# Side-chain requirements for a minibinder against Weissella GbpB/SagA/PcsB

A proline at the start of a glycine-rich loop distinguishes the site studied on the Weissella secreted antigen GbpB/SagA/PcsB, a putative peptidoglycan hydrolase. The starting binder was an 87-residue helical protein whose first two helices faced this loop and a neighbouring target helix. All structures and outcomes below are unverified predictions from a structural model.

Target sequence, possibly a single domain: MATEAVAPVATEEVAPVAETVAPVEETAVQEVPAQEAPVAEVAPSYNADMSVNGANTYPAGQCTWFVKNALPWVGNYWGNAADWANSATYAGRLVDTNPTVGSVAVMAPGVGGSGGYGHVAVVVAVNGDQITIEEGNYAGLSYNSRTLSKAGMMFVH

Starting binder: QFTEEQKREAFAKFQKKNEAGNKKYEKIYKKNAGDGEFEAKALAKYFALMSDLFSRFFDLIENGPPSDLDAFFAAMDEMWEEFLASL

Co-folded model of the target and the binder:
């Protein structure tokens, strides 16, 4: 699977992978840069047509938008993903380094393959220092799930 | 006392300055990726900076006066520069 980027590769955008693949974030590094996907992935766990009638003010298709749809208690004006730990603190949420299922994982710029805006995701499982997250706008995907280390993250409750 | 519109404008400027700093930080962080000692130290400094910036910003917004806003942003620029140079 990972090697198809080379030979008959009509599918890999310009080989993105520019560093990229999603599944092994915590072991070595296989990131796929955020890139739109022509065929939207179906994400049954989340309402993809959730235009949310004005409740979600984040740009559609961003990681922030994904998390707000999944977790309605997230504030609408917390800024870029990297800002969320501090914006959430000001909004009165508990923010710490302890992941729990249903919390927001906030990745500082550069953590978890994130760029200069940071990245946010929903924690759906915790096993010691490893967390499983669900996210949007990772590697060009409208939905993704991966298991990675909690290191370098803050968690909003 | 800040009006609601002044608060939104101030926050937008605060966000833009953090965006600029975050982009510089991200490049340095990724250049040193895999160096766990660097990563731990850099993140600790980054979280301390952001906590301090947010605390000072929201204290100013809640307690005023709006005339202190330019001085705050000047201090913010210096804090970002100092942080980045410490990496």
């Amino acid at each position: 699977m990972a090697t198809e980027a080379v030979a008959p590769v009509a599918t890999e955008e310009v080989a993105p992978v520019a560093e990229t693949v999603a599944p092994v974030e915590e072991t070595a590094v296989q990131e796929v840069p955020a890139q739109e996907a022509p065929v939207a992935e179906v994400a049954p766990s989340y309402n993809a047509d959730m235009s949310v009638n004005g409740a979600n003010t984040y740009p559609a298709g961003q990681c922030t938008w994904f998390v707000k749809n999944a977790l309605p208690w997230v504030g609408n004006y917390w800024g870029n993903a990297a800002d969320w730990a501090n914006s959430a603190t000001y909004a009165g949420r508990l923010v710490d380094t302890n992941p729990t299922v249903g919390s927001v994982a906030v990745m500082a710029p550069g953590v978890g393959g994130s760029g200069g805006y940071g990245h946010v995701a929903v924690v759906v499982a915790v096993n010691g220092d490893q967390i499983t997250i669900e996210e949007g706008n990772y590697a060009g995907l409208s939905y993704n799930s991966r298991t990675l280390s909690k290191a370098g993250m803050m968690f909003v409750h | 006392q800040f009006t609601e519109e002044q608060k939104r404008e101030a926050f937008a400027k605060f966000q833009k300055k953090n965006e600029a700093g975050n982009k510089k930080y991200e490049k340095i962080y990724k250049k040193n990726a895999g160096d766990g000692e660097f990563e731990a130290k850099a993140l600790a400094k980054y979280f301390a900076l952001m906590s301090d910036l947010f605390s000072r910003f929201f204290d100013l917004i809640e307690n005023g006066p709006p005339s202190d806003l330019d001085a705050f942003f000047a201090a913010m620029d210096e804090m970002w520069e100092e942080f980045l140079a410490s990496l």

Every substitution was made in the binder, and each variant was compared with its parent, the best design up to that point.

## 1. E26Y and L43F

Binder E26, in helix 1, lay against target P109, G115 and G116, while L43, in helix 2, contacted target V111. With both substitutions adopted, the binder was predicted to bind much more loosely, and the starting design was kept. No reliable binding arrangement emerged. Two aromatic rings may have been too bulky beside the loop, although their effects could not be separated.

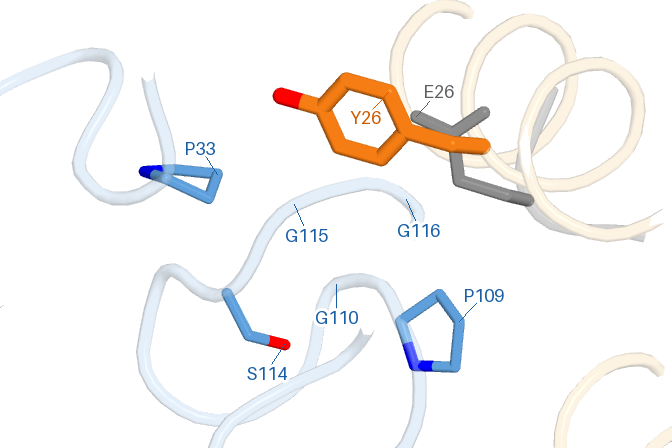
E26Y near target P109, G115 and G116, with the old side chain gray, the new one orange and target residues blue. These views use one predicted model apiece and draw its polar contacts as dashes; the description keeps to bonds found in a majority of the models.

## 2. K13E and E62D

Neither K13 in helix 1 nor E62 in helix 2 had a lasting target contact. The pair was classed as strongly affinity-reducing in the model and was discarded. The complex could not be placed with confidence, and the parent's contacts offered no explanation.

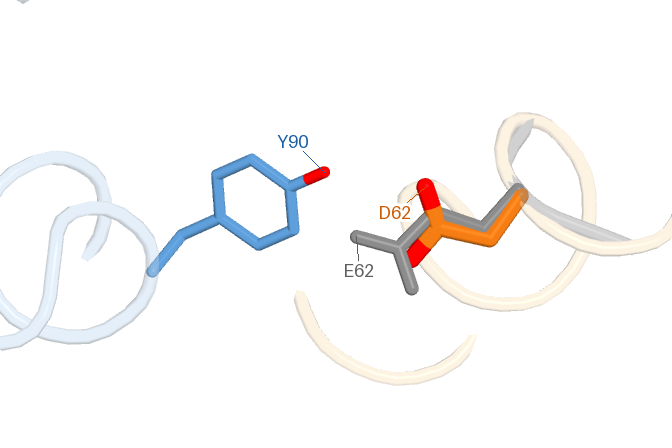
E62D with target Y90.

## 3. E81D

Binder E81, in helix 3, made no consistent contact with the target. Variant E81D showed a predicted loss in affinity and was not retained. The binder shifted, but D81 also stayed off the interface. Aspartate favours helices less than glutamate does, so an indirect effect on the fold was possible.

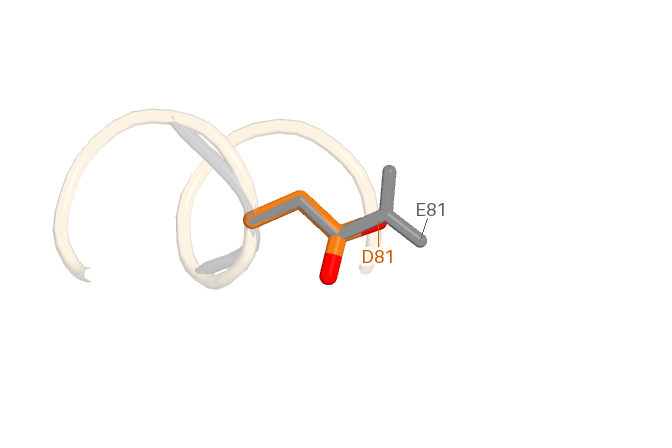
E81D, with no target residue near enough to be drawn.

## 4. Q15E and K23R

In helix 1, Q15 grazed target G79, N80 and D83, and K23 lay along target Y117 and hydrogen-bonded to it. As a result of these substitutions, much of the predicted affinity was lost, and the parent stood. The binder took a different orientation, with E15 brushing target Y77 and W78 and R23 lacking a stable partner. Repulsion between E15 and target D83, loss of the Y117 interaction, or both could have been responsible.

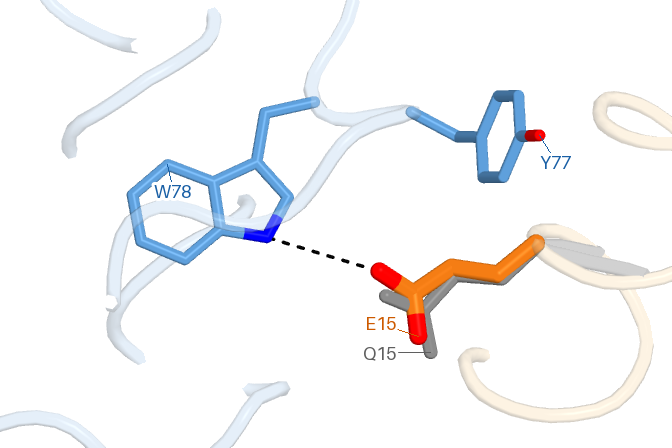
Q15E with target Y77 and W78.

## 5. K30F

Binder K30, in helix 1, rested on target G110 and hydrogen-bonded to the backbone of target S114. Once K30F was introduced, modelled binding was far looser, and the variant was dropped. Its position on the target was unresolved. Glycine-rich loops expose polar backbone groups, and phenylalanine probably failed because it could not supply lysine's hydrogen bond.

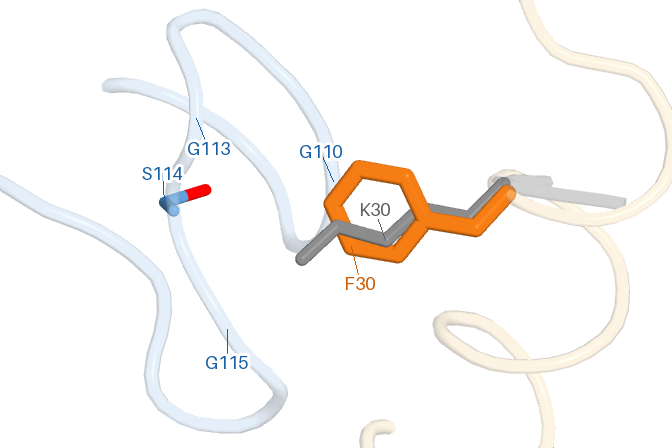
K30F with target G110, G113, S114 and G115.

## 6. E26R

This variant changed only E26, the binder residue lying across target P109, G115 and G116. The computed effect was strongly affinity-reducing, so glutamate remained. No dependable complex was obtained. Arginine is longer and oppositely charged, and tyrosine had also appeared in an unfavourable variant, suggesting that the loop suited glutamate's particular size and polarity.

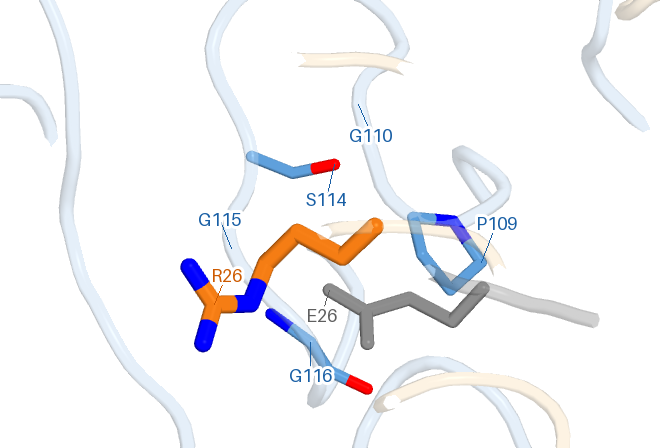
E26R with target P109, G110, S114, G115 and G116.

## 7. S51K

Binder S51, in helix 2, made only marginal contact with target N86. Variant S51K gave a large predicted loss in affinity and was set aside. The binder moved, while K51 still only skimmed N86. This nearly unchanged contact did not account for the loss in this parent.

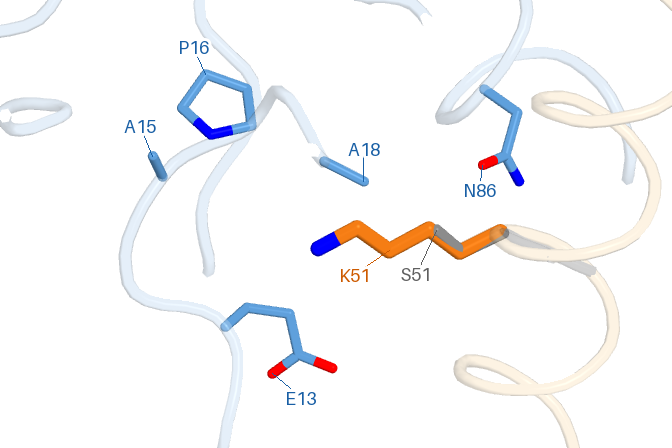
S51K with target N86, E13, A15, P16 and A18.

## 8. Y25F and F47Y

Y25, in helix 1, lightly touched target P109, and F47, in helix 2, sat against target A108 and M154. Predicted affinity was gained as a result of the pair, and this variant became the parent. In a shifted arrangement, F25 packed against P109, Y47 kept both contacts, and binder E26 acquired a hydrogen bond to the backbone of target G116. Aromatic rings pack well against proline, and removing the hydroxyl may have allowed a closer fit, but neither substitution was tested alone.

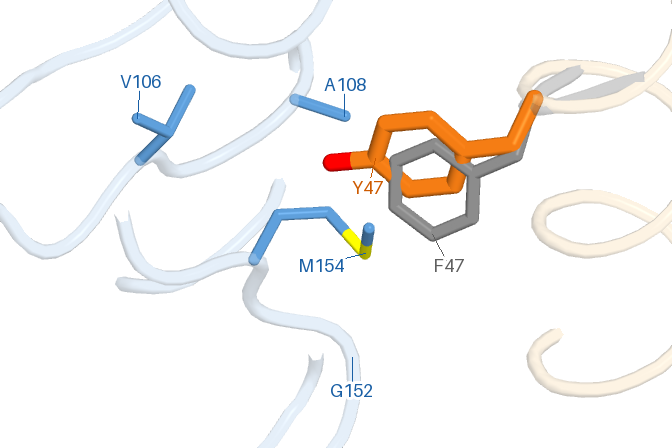
F47Y with target V106, A108, G152 and M154.

## 9. E5K

Binder E5, near the start of helix 1, had no persistent target partner. With E5K in place, the binder was expected to bind about as before, and the parent was unchanged. Despite some movement of the binder, K5 also remained free of the target, which plausibly explained why the charge reversal mattered little.

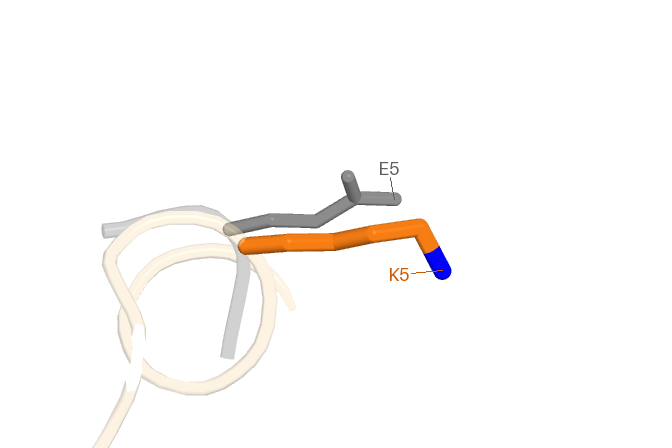
E5K, with no target residue within drawing range.

## 10. E19Q and Y29A

In helix 1, E19 hydrogen-bonded to target N80 and lay against N80 and Y117, while Y29 covered target G110 and V111. The model marked the pair as strongly affinity-reducing, and it was not carried forward. Q19 kept the Y117 contact but bonded to the target G116 backbone in place of N80, and A29 only grazed target P109. As the binder shifted, its K30 lost both target G110 and the S114 hydrogen bond. Binder I61 gained contact with target Y46, but this apparently did not offset the weaker hold on the loop.

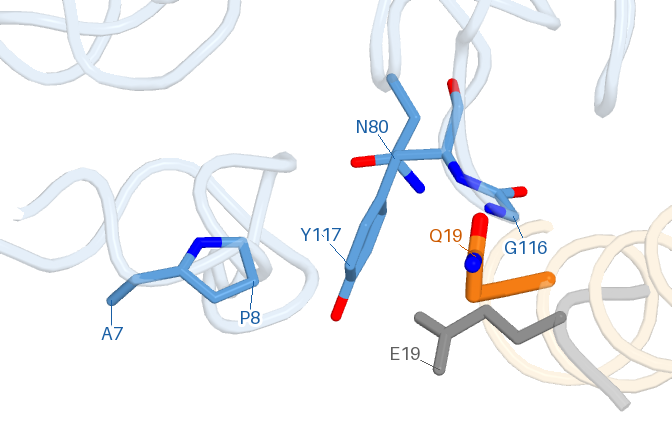
E19Q with target N80, G116 and Y117.

## 11. R8F

Binder R8, in helix 1, had a glancing contact with target Y46. Variant R8F showed essentially no change in predicted affinity and was not adopted. The binder shifted and F8 found no lasting partner, suggesting that the original contact had contributed little.

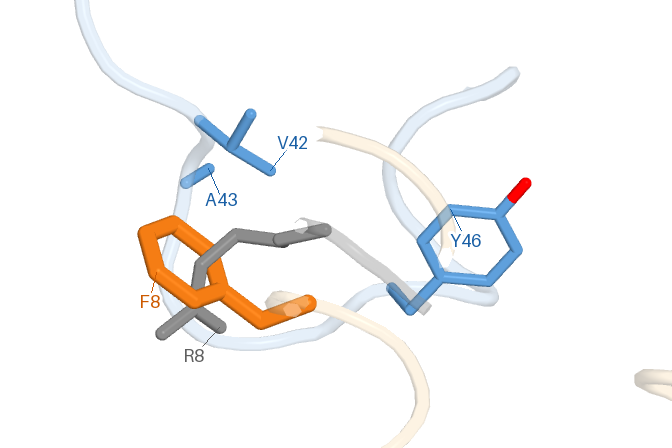
R8F with target V42, A43 and Y46.

## 12. Y47H and S51K

In helix 2, Y47 contacted target A108 and M154, and S51 brushed target N86 and Y90. As a result of both substitutions, computed affinity rose, and the variant replaced the parent. H47 retained only M154, K51 skimmed N86, and a shift brought binder F58 against target Y46. That new aromatic contact may have helped. Because S51K alone had been strongly unfavourable in the starting design, its effect appeared to depend on context, and neither substitution could be credited individually.

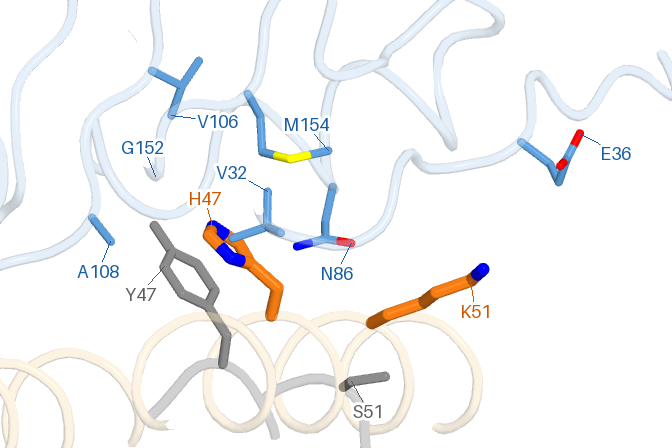
Y47H and S51K with target N86, A108, G152 and M154.

## 13. F11L and Y46R

Binder F11, in helix 1, lay against target Y46. The binder's own Y46, in helix 2, contacted target A108 and P109. With both replaced, the binder was predicted to bind far more loosely, and the parent was retained. No trustworthy placement was found. Two aromatic contacts had been altered at once, and a charged arginine was probably a poor match for the nonpolar alanine and proline.

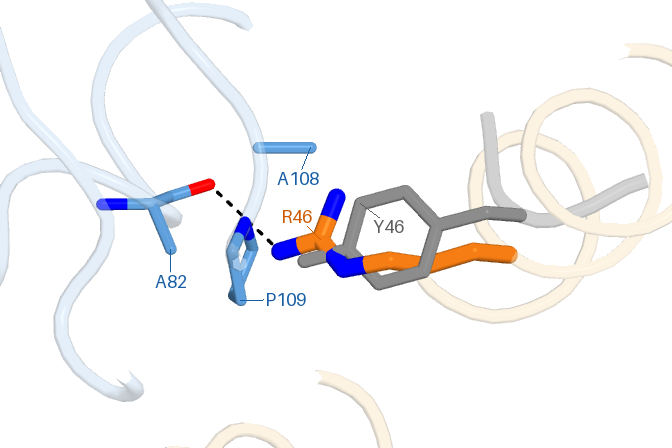
Binder Y46R with target A82, A108 and P109.

## 14. Q15I

Binder Q15 still made only slight contact with target G79, N80 and D83. Q15I was affinity-enhancing in the model and was carried forward. I15 packed against G79 and D83, and binder F54 gained target S87 as the complex adjusted. Binder L43 lost contact with target G152, and binder S55 lost a hydrogen bond to target Y90. A compact, uncharged side chain seemed to fill this spot well enough to outweigh those losses, whereas the glutamate tried earlier had added a negative charge near D83.

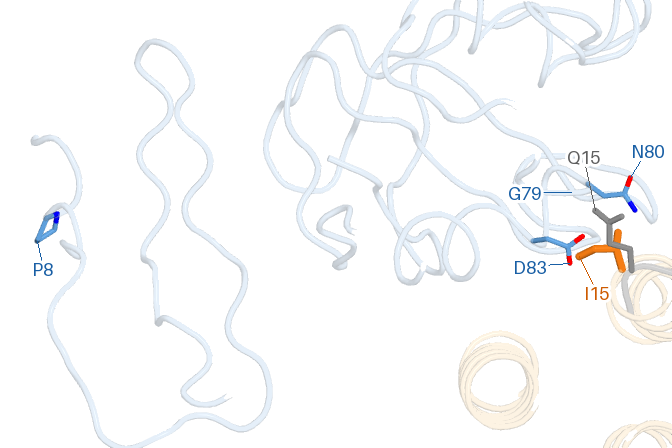
Q15I with target P8, G79, N80 and D83.

## 15. F25N

Binder F25 rested against target P109. Variant F25N produced a large loss in predicted affinity, so phenylalanine stayed. N25 made no stable contact, and the displaced binder also lost the contacts of its K7 and I61 with target Y46. A small polar amide probably could not replace the broad ring surface against proline.

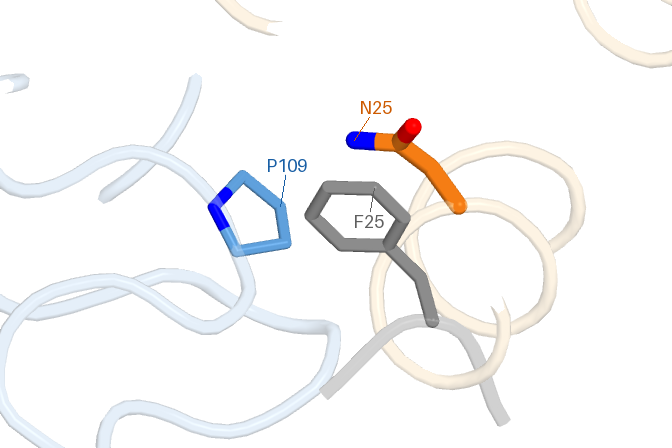
F25N with target P109.

## 16. F11I and E26H

In this parent, binder F11 only grazed target Y46, M50, Y77, W78, G79 and S87, while E26 still spanned target P109, G115 and G116. Predicted affinity fell sharply as a result of the pair, which was rejected. The binding geometry was left uncertain. The result was consistent with a preference for glutamate at position 26, although loss of the F11 ring may also have contributed.

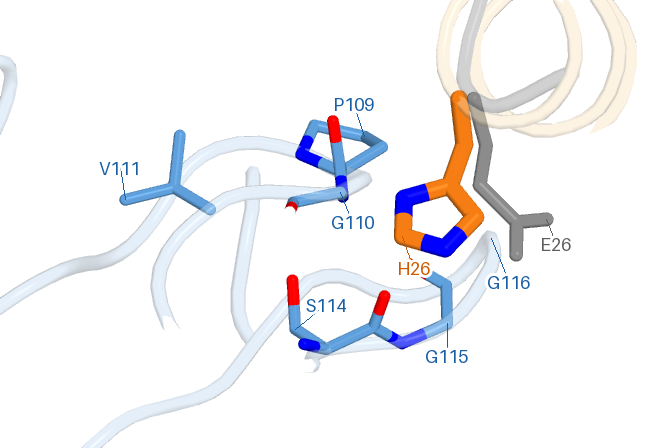
E26H with target P109, G110, V111, S114, G115 and G116.

## 17. N22E and Y46H

Binder N22, in helix 1, contacted target P109, and binder Y46 contacted target A108 and P109. Once these substitutions were made, modelled binding was much looser, and the parent was kept. The binder docked differently, with H46 against target D96 and E22 close to that same negative charge. Changing two neighbours of P109 together probably removed the basis for the original placement.

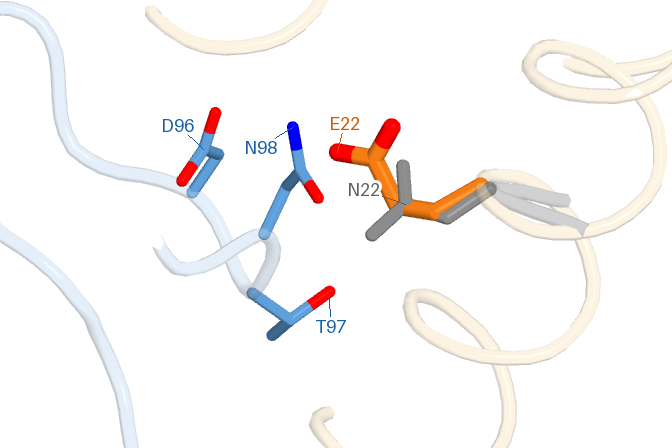
N22E with target D96, T97 and N98.

## Final design and preferences of the site

The best design was the variant from trial 14, carrying Q15I, Y25F, F47H and S51K relative to the start. It was predicted to bind far better than the starting binder, with a confidently modelled interface.

Final binder: QFTEEQKREAFAKFIKKNEAGNKKFEKIYKKNAGDGEFEAKALAKYHALMKDLFSRFFDLIENGPPSDLDAFFAAMDEMWEEFLASL

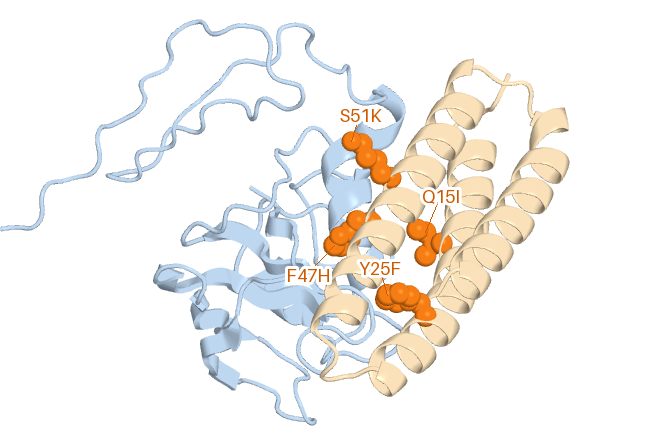
The final complex, with the target pale blue, the binder pale orange and side chains differing from the start as orange spheres.

The predictions favoured a binder that surrounded target P109 with phenylalanine at position 25, tyrosine at 46, asparagine at 22 and glutamate at 26. Along the rest of the loop, binder Y29 and L43 supplied nonpolar surface for target V111, and K30 donated a hydrogen bond to the target S114 backbone. Binder E19 hydrogen-bonded to target N80 and Y117, with K23 lying alongside Y117. Among these, only positions 25, 26 and 30 were tested singly.

Beyond the loop, the model favoured isoleucine at binder position 15, against target G79 and D83. Binder F54 covered the target helix from D83 to Y90, and binder F58, I61 and K7 met target Y46, although these four positions were never varied.

The predictions argued against a small polar residue at 25, replacement of E26, and loss of the hydrogen-bond donor at 30. Paired substitutions also cautioned against removing the rings at binder positions 11, 29 and 46, or adding negative charge at 15 or 22. Positions 5 and 8 tolerated the changes tried, but E81D showed that a residue without target contacts could still affect predicted binding.